# Reading a nanobody interface with a tetratricopeptide repeat protein

The target is a tetratricopeptide repeat protein from Flammeovirgaceae: MSGNNSTDKLAEEFKKVKANIRKLKETGFFKEGIAIINEISKVSFDFDIHVAKNTPEEDLMVLLEDHRQLNYFQLNILAELLMLEGEIYYEMKNYEDSKICHEVALRIFMHIDERDENPYSIDIMDRMTKNMEMLQRIKTEMNK

The starting binder is a nanobody (VHH): EVQLVESGGGLVQAGGSLRLSCVASGIKPNREFLAWYRQPPGNERDWVATILNRFTVYADSVKGRFTVSRDNAKNTLYLQMNSLEPEDTATYYCWDGGHRIWGQGTLVTVSS

This is the structural model for those sequences.
Amino acid sequence: MSGNNSTDKLAEEFKKVKANIRKLKETGFFKEGIAIINEISKVSFDFDIHVAKNTPEEDLMVLLEDHRQLNYFQLNILAELLMLEGEIYYEMKNYEDSKICHEVALRIFMHIDERDENPYSIDIMDRMTKNMEMLQRIKTEMNK
Amino acid sequence: EVQLVESGGGLVQAGGSLRLSCVASGIKPNREFLAWYRQPPGNERDWVATILNRFTVYADSVKGRFTVSRDNAKNTLYLQMNSLEPEDTATYYCWDGGHRIWGQGTLVTVSS
């Protein structure tokens, strides 16, 4: 059902883009993957993803929701981009940047999950679980 | 099978411009995941620019000087190179990320 053409197009486009970013990661094209992730945020949300990564935890959702006025669909895509970036940094063995990405993604997903208006939380719970698993793997790697 | 052929390389003075072309031939050329790379003499292949779907990104070293575009009717990827520097001297390759294939390359030499 095509109730909102721009939202439907962005969702379909993002599905294809995620697959291609994972191909970049899997084949070792890490710089390209990070550059594409940053560009998606700038083009799609007029937002520099590095700002989110450098924002203190207590200010993050004020920045994203109140000042930047990102809706829950956009917040979900931003958090998924951070997850992908974190996965790339993990493969690069850059565990500090990987950790930051997954922590910020998790914080955003937790915010979305806390709202009463989130009718389909299974996908969010899966993403939160994957972030927590990655943070544990990162902790293990940093203690080696 | 898809094949990629680059052209447009040559000798140019520093500060000059060149436009490279990469023509894709074969069944169902990929239009959504294409890139330019370059290999300076004696060095590893280095990333230049990528088109992924509607997004285009550039390596920091070429931002503002190089522009990627494509003509889907001609199955051609372009690299417009302006303000060329001797450090831009390299063999330039196009890459099809969908089929994971490389072109044969075209040599660009920038003289000081």

The target's site is mostly helical, with hydrophobic residues such as Val17, Leu24, Ile36, Ile40 and Val43 among polar and charged neighbours, and Phe29 in a loop. The nanobody meets it with framework residues and its variable loops, CDR1, CDR2 and CDR3. Numbering is sequential along each chain and follows no antibody scheme.

All structures and outcomes here are computed from models of the interface, not measured. Each variant mutates the baseline, the best design so far, and is compared with it.

## T50K

Problem: The binder's Thr50, in CDR2, grazes target Glu32 and Ile36. Is predicted binding enhanced by the T50K variant?

Solution: No, it is greatly diminished, and the baseline stands. No reliable bound arrangement emerges. Although lysine could pair with glutamate, its long, charged chain may not fit here.

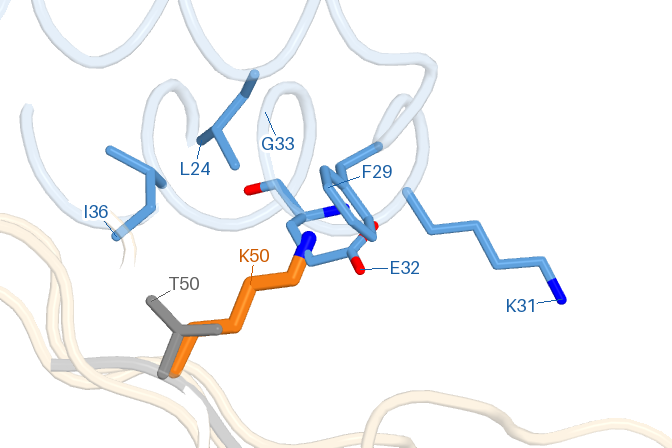
T50K laid onto the baseline's pose near target Glu32 and Ile36, with the old side chain gray, the new one orange and target residues blue. Only one of the repeated predictions is pictured each time, with dashes for its possible hydrogen bonds; the text goes by what most predictions agree on, which may be fewer bonds.

## R100E

Problem: The binder's Arg100, in CDR3, lightly brushes target Lys23 and Thr27. Comment on whether R100E favours or disfavours predicted binding.

Solution: It strongly favours binding in the model and becomes the baseline. Glu100 rests against Lys23 and forms a salt bridge with it, while the backbone of binder Gly97 gains a hydrogen bond to the same lysine. Repulsion between positive charges has probably become attraction.

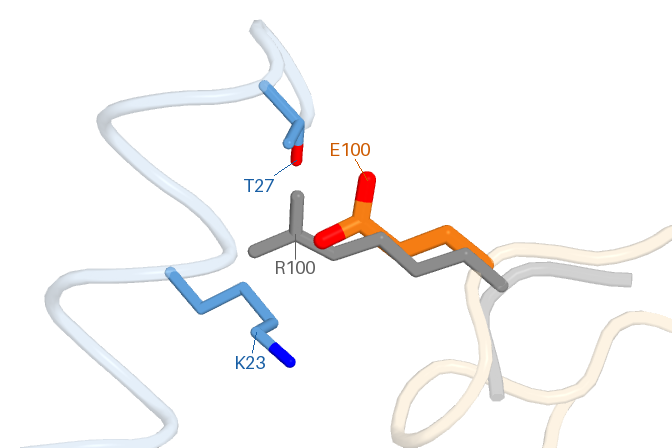
R100E with target Lys23 and Thr27.

## T56I

Problem: The binder's Thr56, in CDR2, makes only glancing contact with target Glu39. Would you expect T56I to help this binder engage the target?

Solution: No, predicted engagement seems unaffected, so threonine stays. Isoleucine also just skims Glu39, and its extra hydrophobic surface apparently finds nothing to cover.

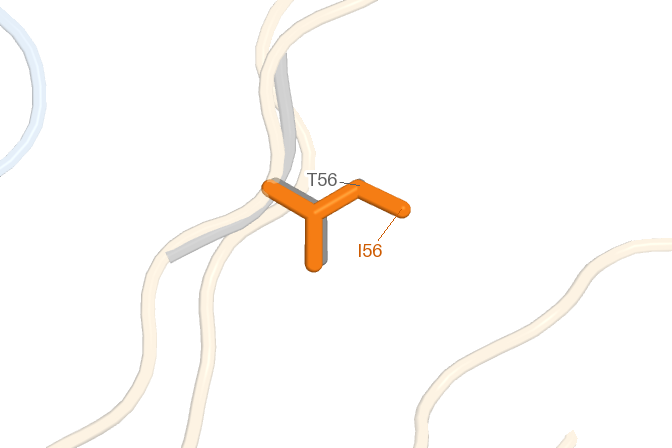
T56I, with no target residue close enough to draw.

## L52D

Problem: The binder's Leu52, in CDR2, lies against target Val17, Asn20 and Ile36. Tell me whether L52D affects predicted binding.

Solution: It seems to: modelled binding weakens, and leucine stays. Aspartate keeps those neighbours and hydrogen-bonds to Asn20, but binder Phe33 loses contact with target Lys23, and binder Tyr37 with target Phe29. The new bond probably cannot repay the cost of placing a charge against hydrophobic residues.

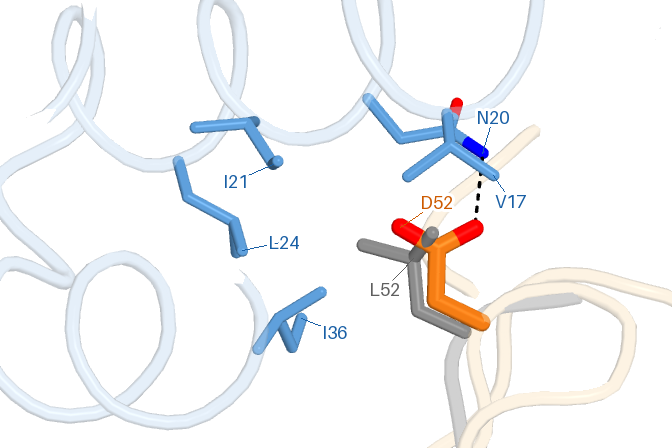
L52D with target Val17, Asn20 and Ile36.

## F55R

Problem: The binder's Phe55, in CDR2, covers target Glu39, Ile40 and Val43. Is predicted binding enhanced by the F55R variant?

Solution: No, it is sharply diminished, and the mutation is dropped. The model finds no convincing complex. Arginine might complement Glu39, but probably cannot replace a hydrophobic ring against Ile40 and Val43.

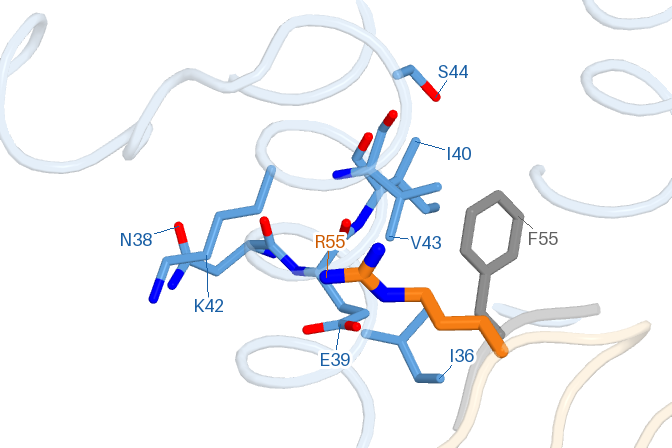
F55R laid onto the baseline's pose near target Glu39, Ile40 and Val43.

## T50K with Glu100 present

Problem: In the baseline carrying R100E, binder Thr50 grazes only target Glu32. Comment on whether T50K favours or disfavours predicted binding here.

Solution: It strongly disfavours binding in the model and is dropped. Again, no dependable pose appears. Seeing this in both backgrounds suggests a local difficulty in accommodating lysine.

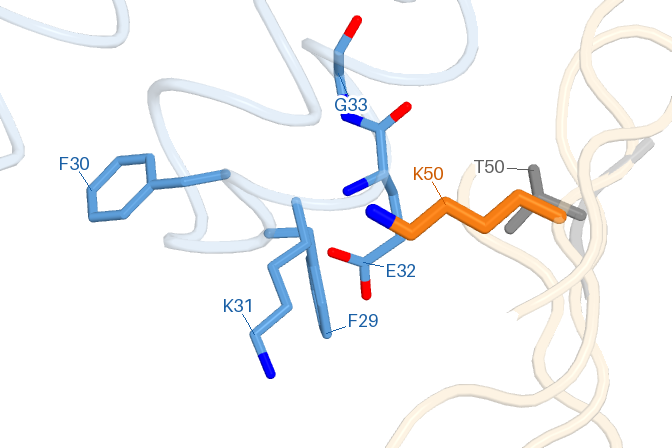
T50K laid onto the baseline's pose near target Lys31 and Glu32.

## F55Q

Problem: The binder's Phe55 sits against target Glu39, Ile40 and Val43. Would you expect F55Q to help this binder engage the target?

Solution: No, it should greatly hinder engagement, so phenylalanine stays. The predicted placement is again uncertain. Because glutamine is neutral, the likely difficulty it shares with arginine is loss of the hydrophobic ring, rather than charge alone.

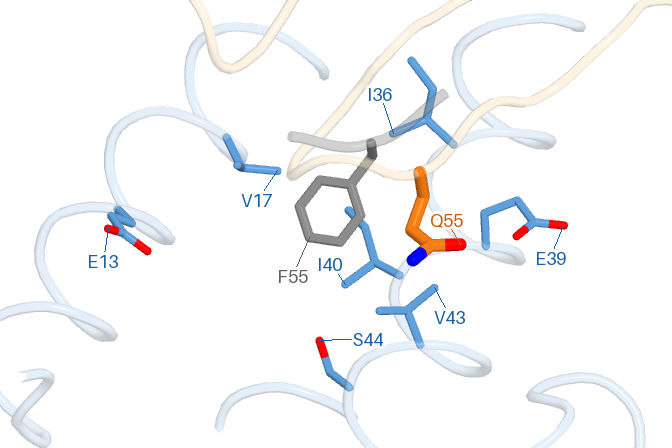
F55Q with target Glu39, Ile40 and Val43.

## L52F

Problem: The binder's Leu52 nestles among target Val17, Asn20 and Ile36. Tell me whether L52F affects predicted binding.

Solution: It seems to: modelled binding weakens greatly, and the baseline stands. Phenylalanine touches the same residues, but binder Phe33 loses target Lys23 and binder Asn53 loses target Val17. Shape evidently matters alongside hydrophobicity, as the rigid ring may displace its neighbours.

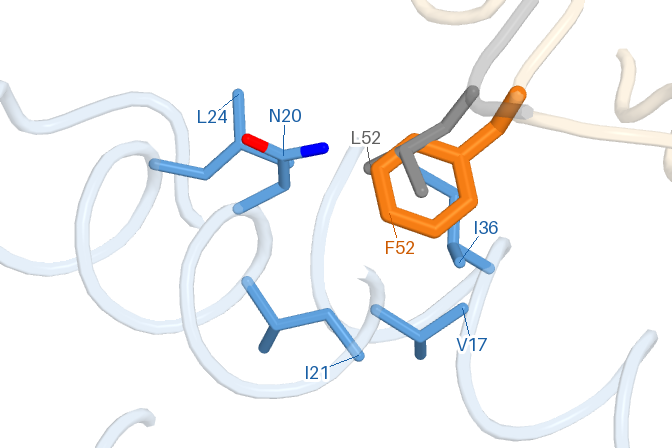
L52F with target Val17, Asn20 and Ile36.

## T50G

Problem: The binder's Thr50 just reaches target Glu32. Is predicted binding enhanced by the T50G variant?

Solution: No, it is essentially unaltered, so threonine stays. Glycine makes no lasting target contact. Binder Phe33 trades target Asn20 and Lys23 for Glu32 and Ile36, and binder Tyr37 loses its packing against target Glu32. Position 50 seems to tolerate losing its side chain far better than gaining a long, charged one.

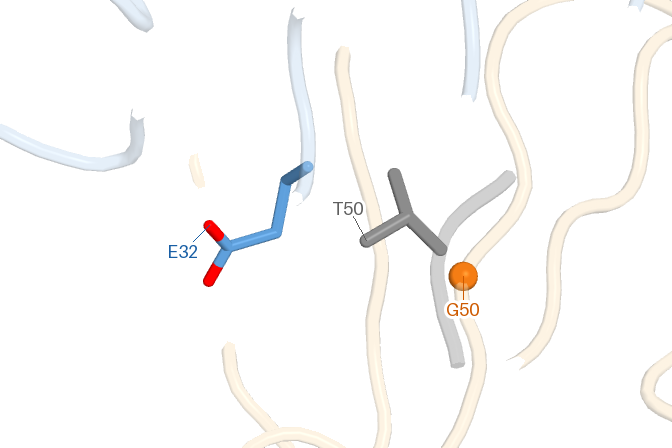
T50G with target Glu32.

## L52Q

Problem: The binder's Leu52 contacts target Val17, Asn20 and Ile36. Comment on whether L52Q favours or disfavours predicted binding.

Solution: It strongly disfavours binding in the model and is dropped. Glutamine keeps these contacts, while binder Phe33 loses target Lys23. A polar amide probably suits Val17 and Ile36 poorly, although the contacts do not explain why it fares worse than aspartate.

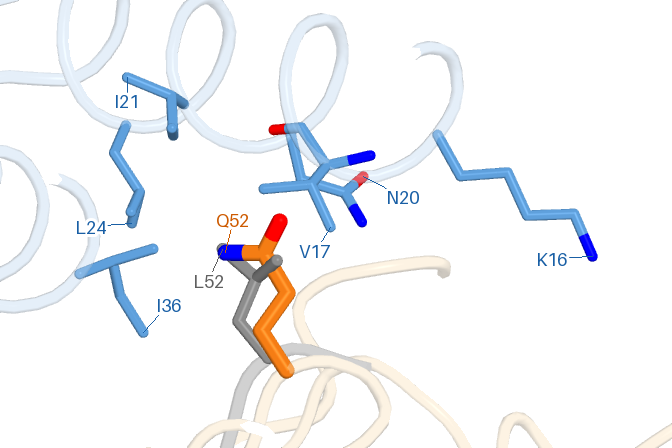
L52Q with target Val17, Asn20 and Ile36.

## G97Q

Problem: The binder's Gly97, in CDR3, hydrogen-bonds to target Lys23 through its backbone. Would you expect G97Q to help this binder engage the target?

Solution: No, it should hinder engagement considerably, so glycine stays. Gln97 bonds to target Thr27 instead. Binder Phe33 gains target Ile36 but loses Lys23, and binder Phe55 gains target Glu13. Binder Asn53 and Trp95 lose target Val17 and Leu24, respectively. Such widespread shifts suggest that the side chain disturbs how the binder sits.

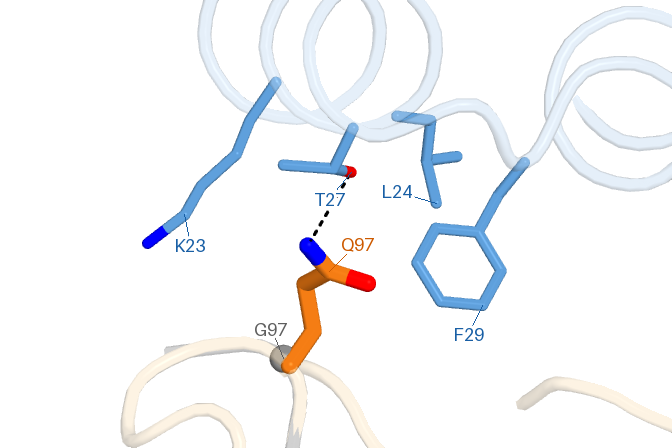
G97Q with target Lys23 and Thr27.

## G97S

Problem: The backbone of binder Gly97 bonds to target Lys23. Tell me whether the smaller substitution G97S affects predicted binding.

Solution: It seems to: modelled binding weakens greatly, and the baseline stands. Serine only brushes Lys23, without the bond. Binder Phe33 loses target Asn20 and Lys23, and binder Trp95 loses target Leu24. The loop may need a backbone shape that only glycine adopts easily.

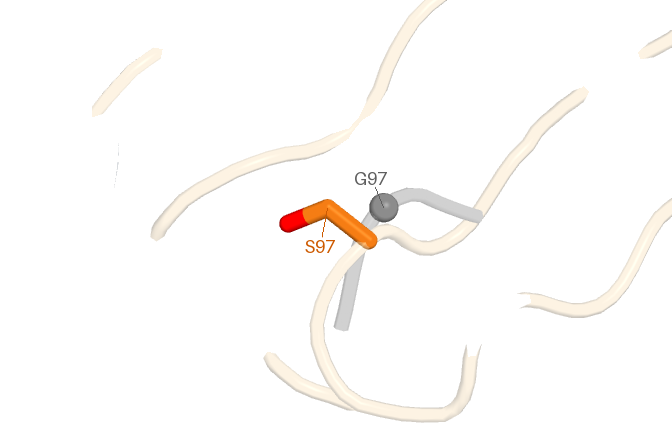
G97S, with no target residue close enough to draw.

## W95Y

Problem: The binder's Trp95, in CDR3, leans on target Leu24 and Phe29. Is predicted binding enhanced by the W95Y variant?

Solution: No, it is essentially unaltered, so tryptophan stays. Tyrosine keeps Phe29 but not Leu24. Binder Leu52 picks up Leu24 while releasing target Val17, and binder Phe33 loses target Asn20 and Lys23. A smaller aromatic ring appears sufficient, perhaps because Leu52 compensates.

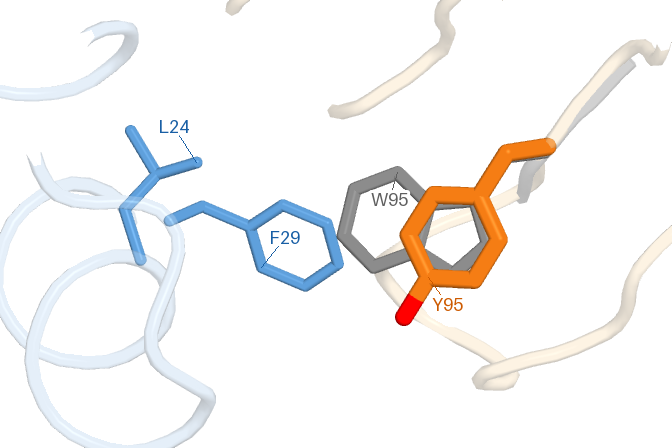
W95Y with target Leu24 and Phe29.

## G97N

Problem: The binder's Gly97 holds target Lys23 by a backbone hydrogen bond. Comment on whether G97N favours or disfavours predicted binding.

Solution: It strongly disfavours binding in the model and is dropped. Asparagine preserves the bond, yet binder Phe33, Asn53 and Trp95 lose target Lys23, Val17 and Leu24, respectively. Glycine's value therefore seems to lie in its size or flexibility more than in that bond.

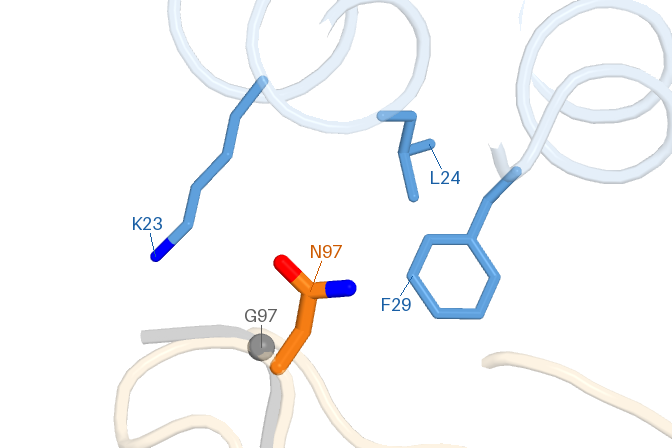
G97N with target Lys23, Leu24 and Phe29.

## F33L

Problem: The binder's Phe33, in CDR1, rests against target Asn20, Lys23 and Leu24. Would you expect F33L to help this binder engage the target?

Solution: Yes, it should help, and it becomes the baseline, with Glu100 retained. Leucine keeps the same partners. The binder's own Glu32 gains a hydrogen bond to target Asn20, and binder Leu52 reaches target Ile21. Binder Phe55 loses target Glu39, and the bond from binder Gly97 to Lys23 disappears. The smaller hydrophobic side chain may let nearby residues settle closer to the helix.

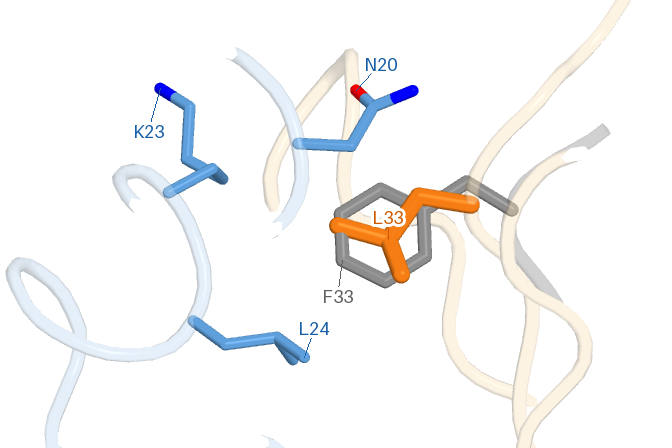
F33L with target Asn20, Lys23 and Leu24.

## G97W

Problem: In the baseline carrying R100E+F33L, binder Gly97 only skims target Lys23. Tell me whether G97W affects predicted binding.

Solution: It seems to: modelled binding weakens greatly, so glycine stays. Tryptophan spreads over target Lys23, Leu24 and Phe29 and hydrogen-bonds to Thr27. However, binder Glu32 loses its bond to target Asn20, and binder Leu33 and Leu52 lose target Lys23 and Ile21, respectively. The added contacts probably come at the expense of the overall fit.

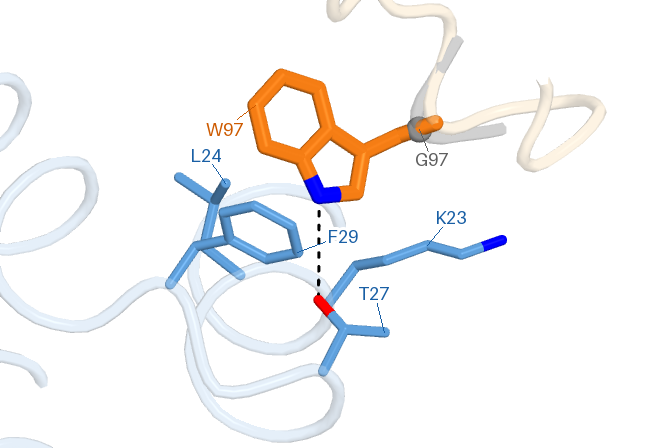
G97W with target Lys23, Leu24, Thr27 and Phe29.

## G97K

Problem: The binder's Gly97 lies at the edge of target Lys23. Is predicted binding enhanced by the G97K variant?

Solution: No, it is greatly diminished, and the baseline stands. Lysine contacts target Lys23 and Thr27, hydrogen-bonding to the latter, and binder Phe55 gains target Val17 and Glu39. Binder Leu33, Leu52 and Asn53 lose target Lys23, Ile21 and Val17, respectively. Repulsion from Lys23 may contribute, but neutral replacements also fare badly, pointing to a need for glycine itself.

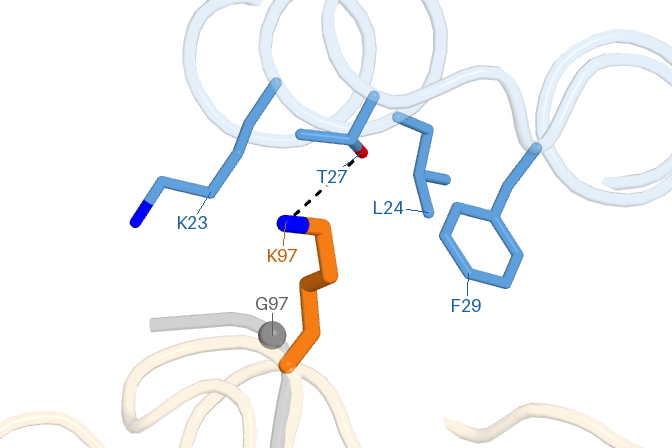
G97K with target Lys23 and Thr27.

## L52R

Problem: The binder's Leu52 now fits against target Val17, Asn20, Ile21 and Ile36. Comment on whether L52R favours or disfavours predicted binding.

Solution: It strongly disfavours binding in the model and is dropped. No trustworthy complex emerges. Arginine probably combines the drawbacks of earlier replacements, being both bulky and polar in a snug, mostly hydrophobic site.

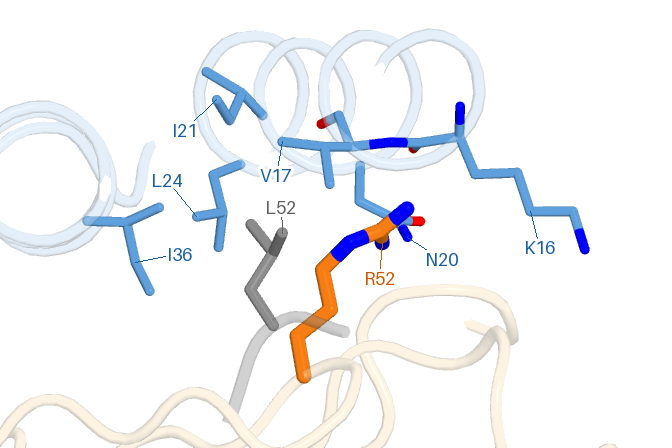
L52R laid onto the baseline's pose near target Val17, Asn20, Ile21 and Ile36.

## What this target wants from a binder

The best design carries R100E+F33L, with a confidently modelled interface and far better predicted binding than the start: EVQLVESGGGLVQAGGSLRLSCVASGIKPNRELLAWYRQPPGNERDWVATILNRFTVYADSVKGRFTVSRDNAKNTLYLQMNSLEPEDTATYYCWDGGHEIWGQGTLVTVSS

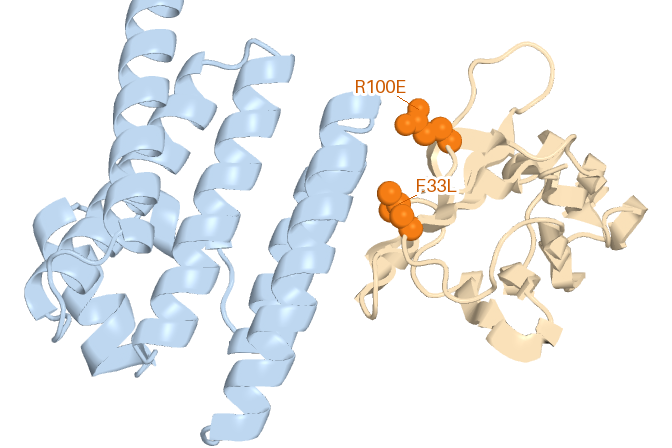
The whole final complex, with the target pale blue, the binder pale orange and the side chains changed by R100E+F33L as orange spheres.

The predictions favour hydrophobic side chains of the right shape. On the binder, that means leucine at 33 against target Asn20, Lys23 and Leu24, leucine at 52 against target Val17, Ile21 and Ile36, and phenylalanine at 55 over target Ile40 and Val43. Tryptophan or tyrosine serves at 95, facing target Phe29. In CDR3, they favour glutamate at 100, opposite target Lys23, and glycine at 97.

Other modelled contacts are untested by mutation. Binder Glu32 and Arg54 form salt bridges with target Lys16 and Glu13, respectively, and binder Glu32 and Asn53 hydrogen-bond to target Asn20. Binder Tyr37, Trp47, Val57 and Trp102 cover the stretch from target Phe29 to Glu39.

Binder position 56 tolerates isoleucine and position 50 tolerates glycine, without predicted gain. The predictions argue against lysine at 50, polar or bulkier residues at 52, polar replacements at 55, arginine at 100, and every side chain tried at 97, even those that add contacts.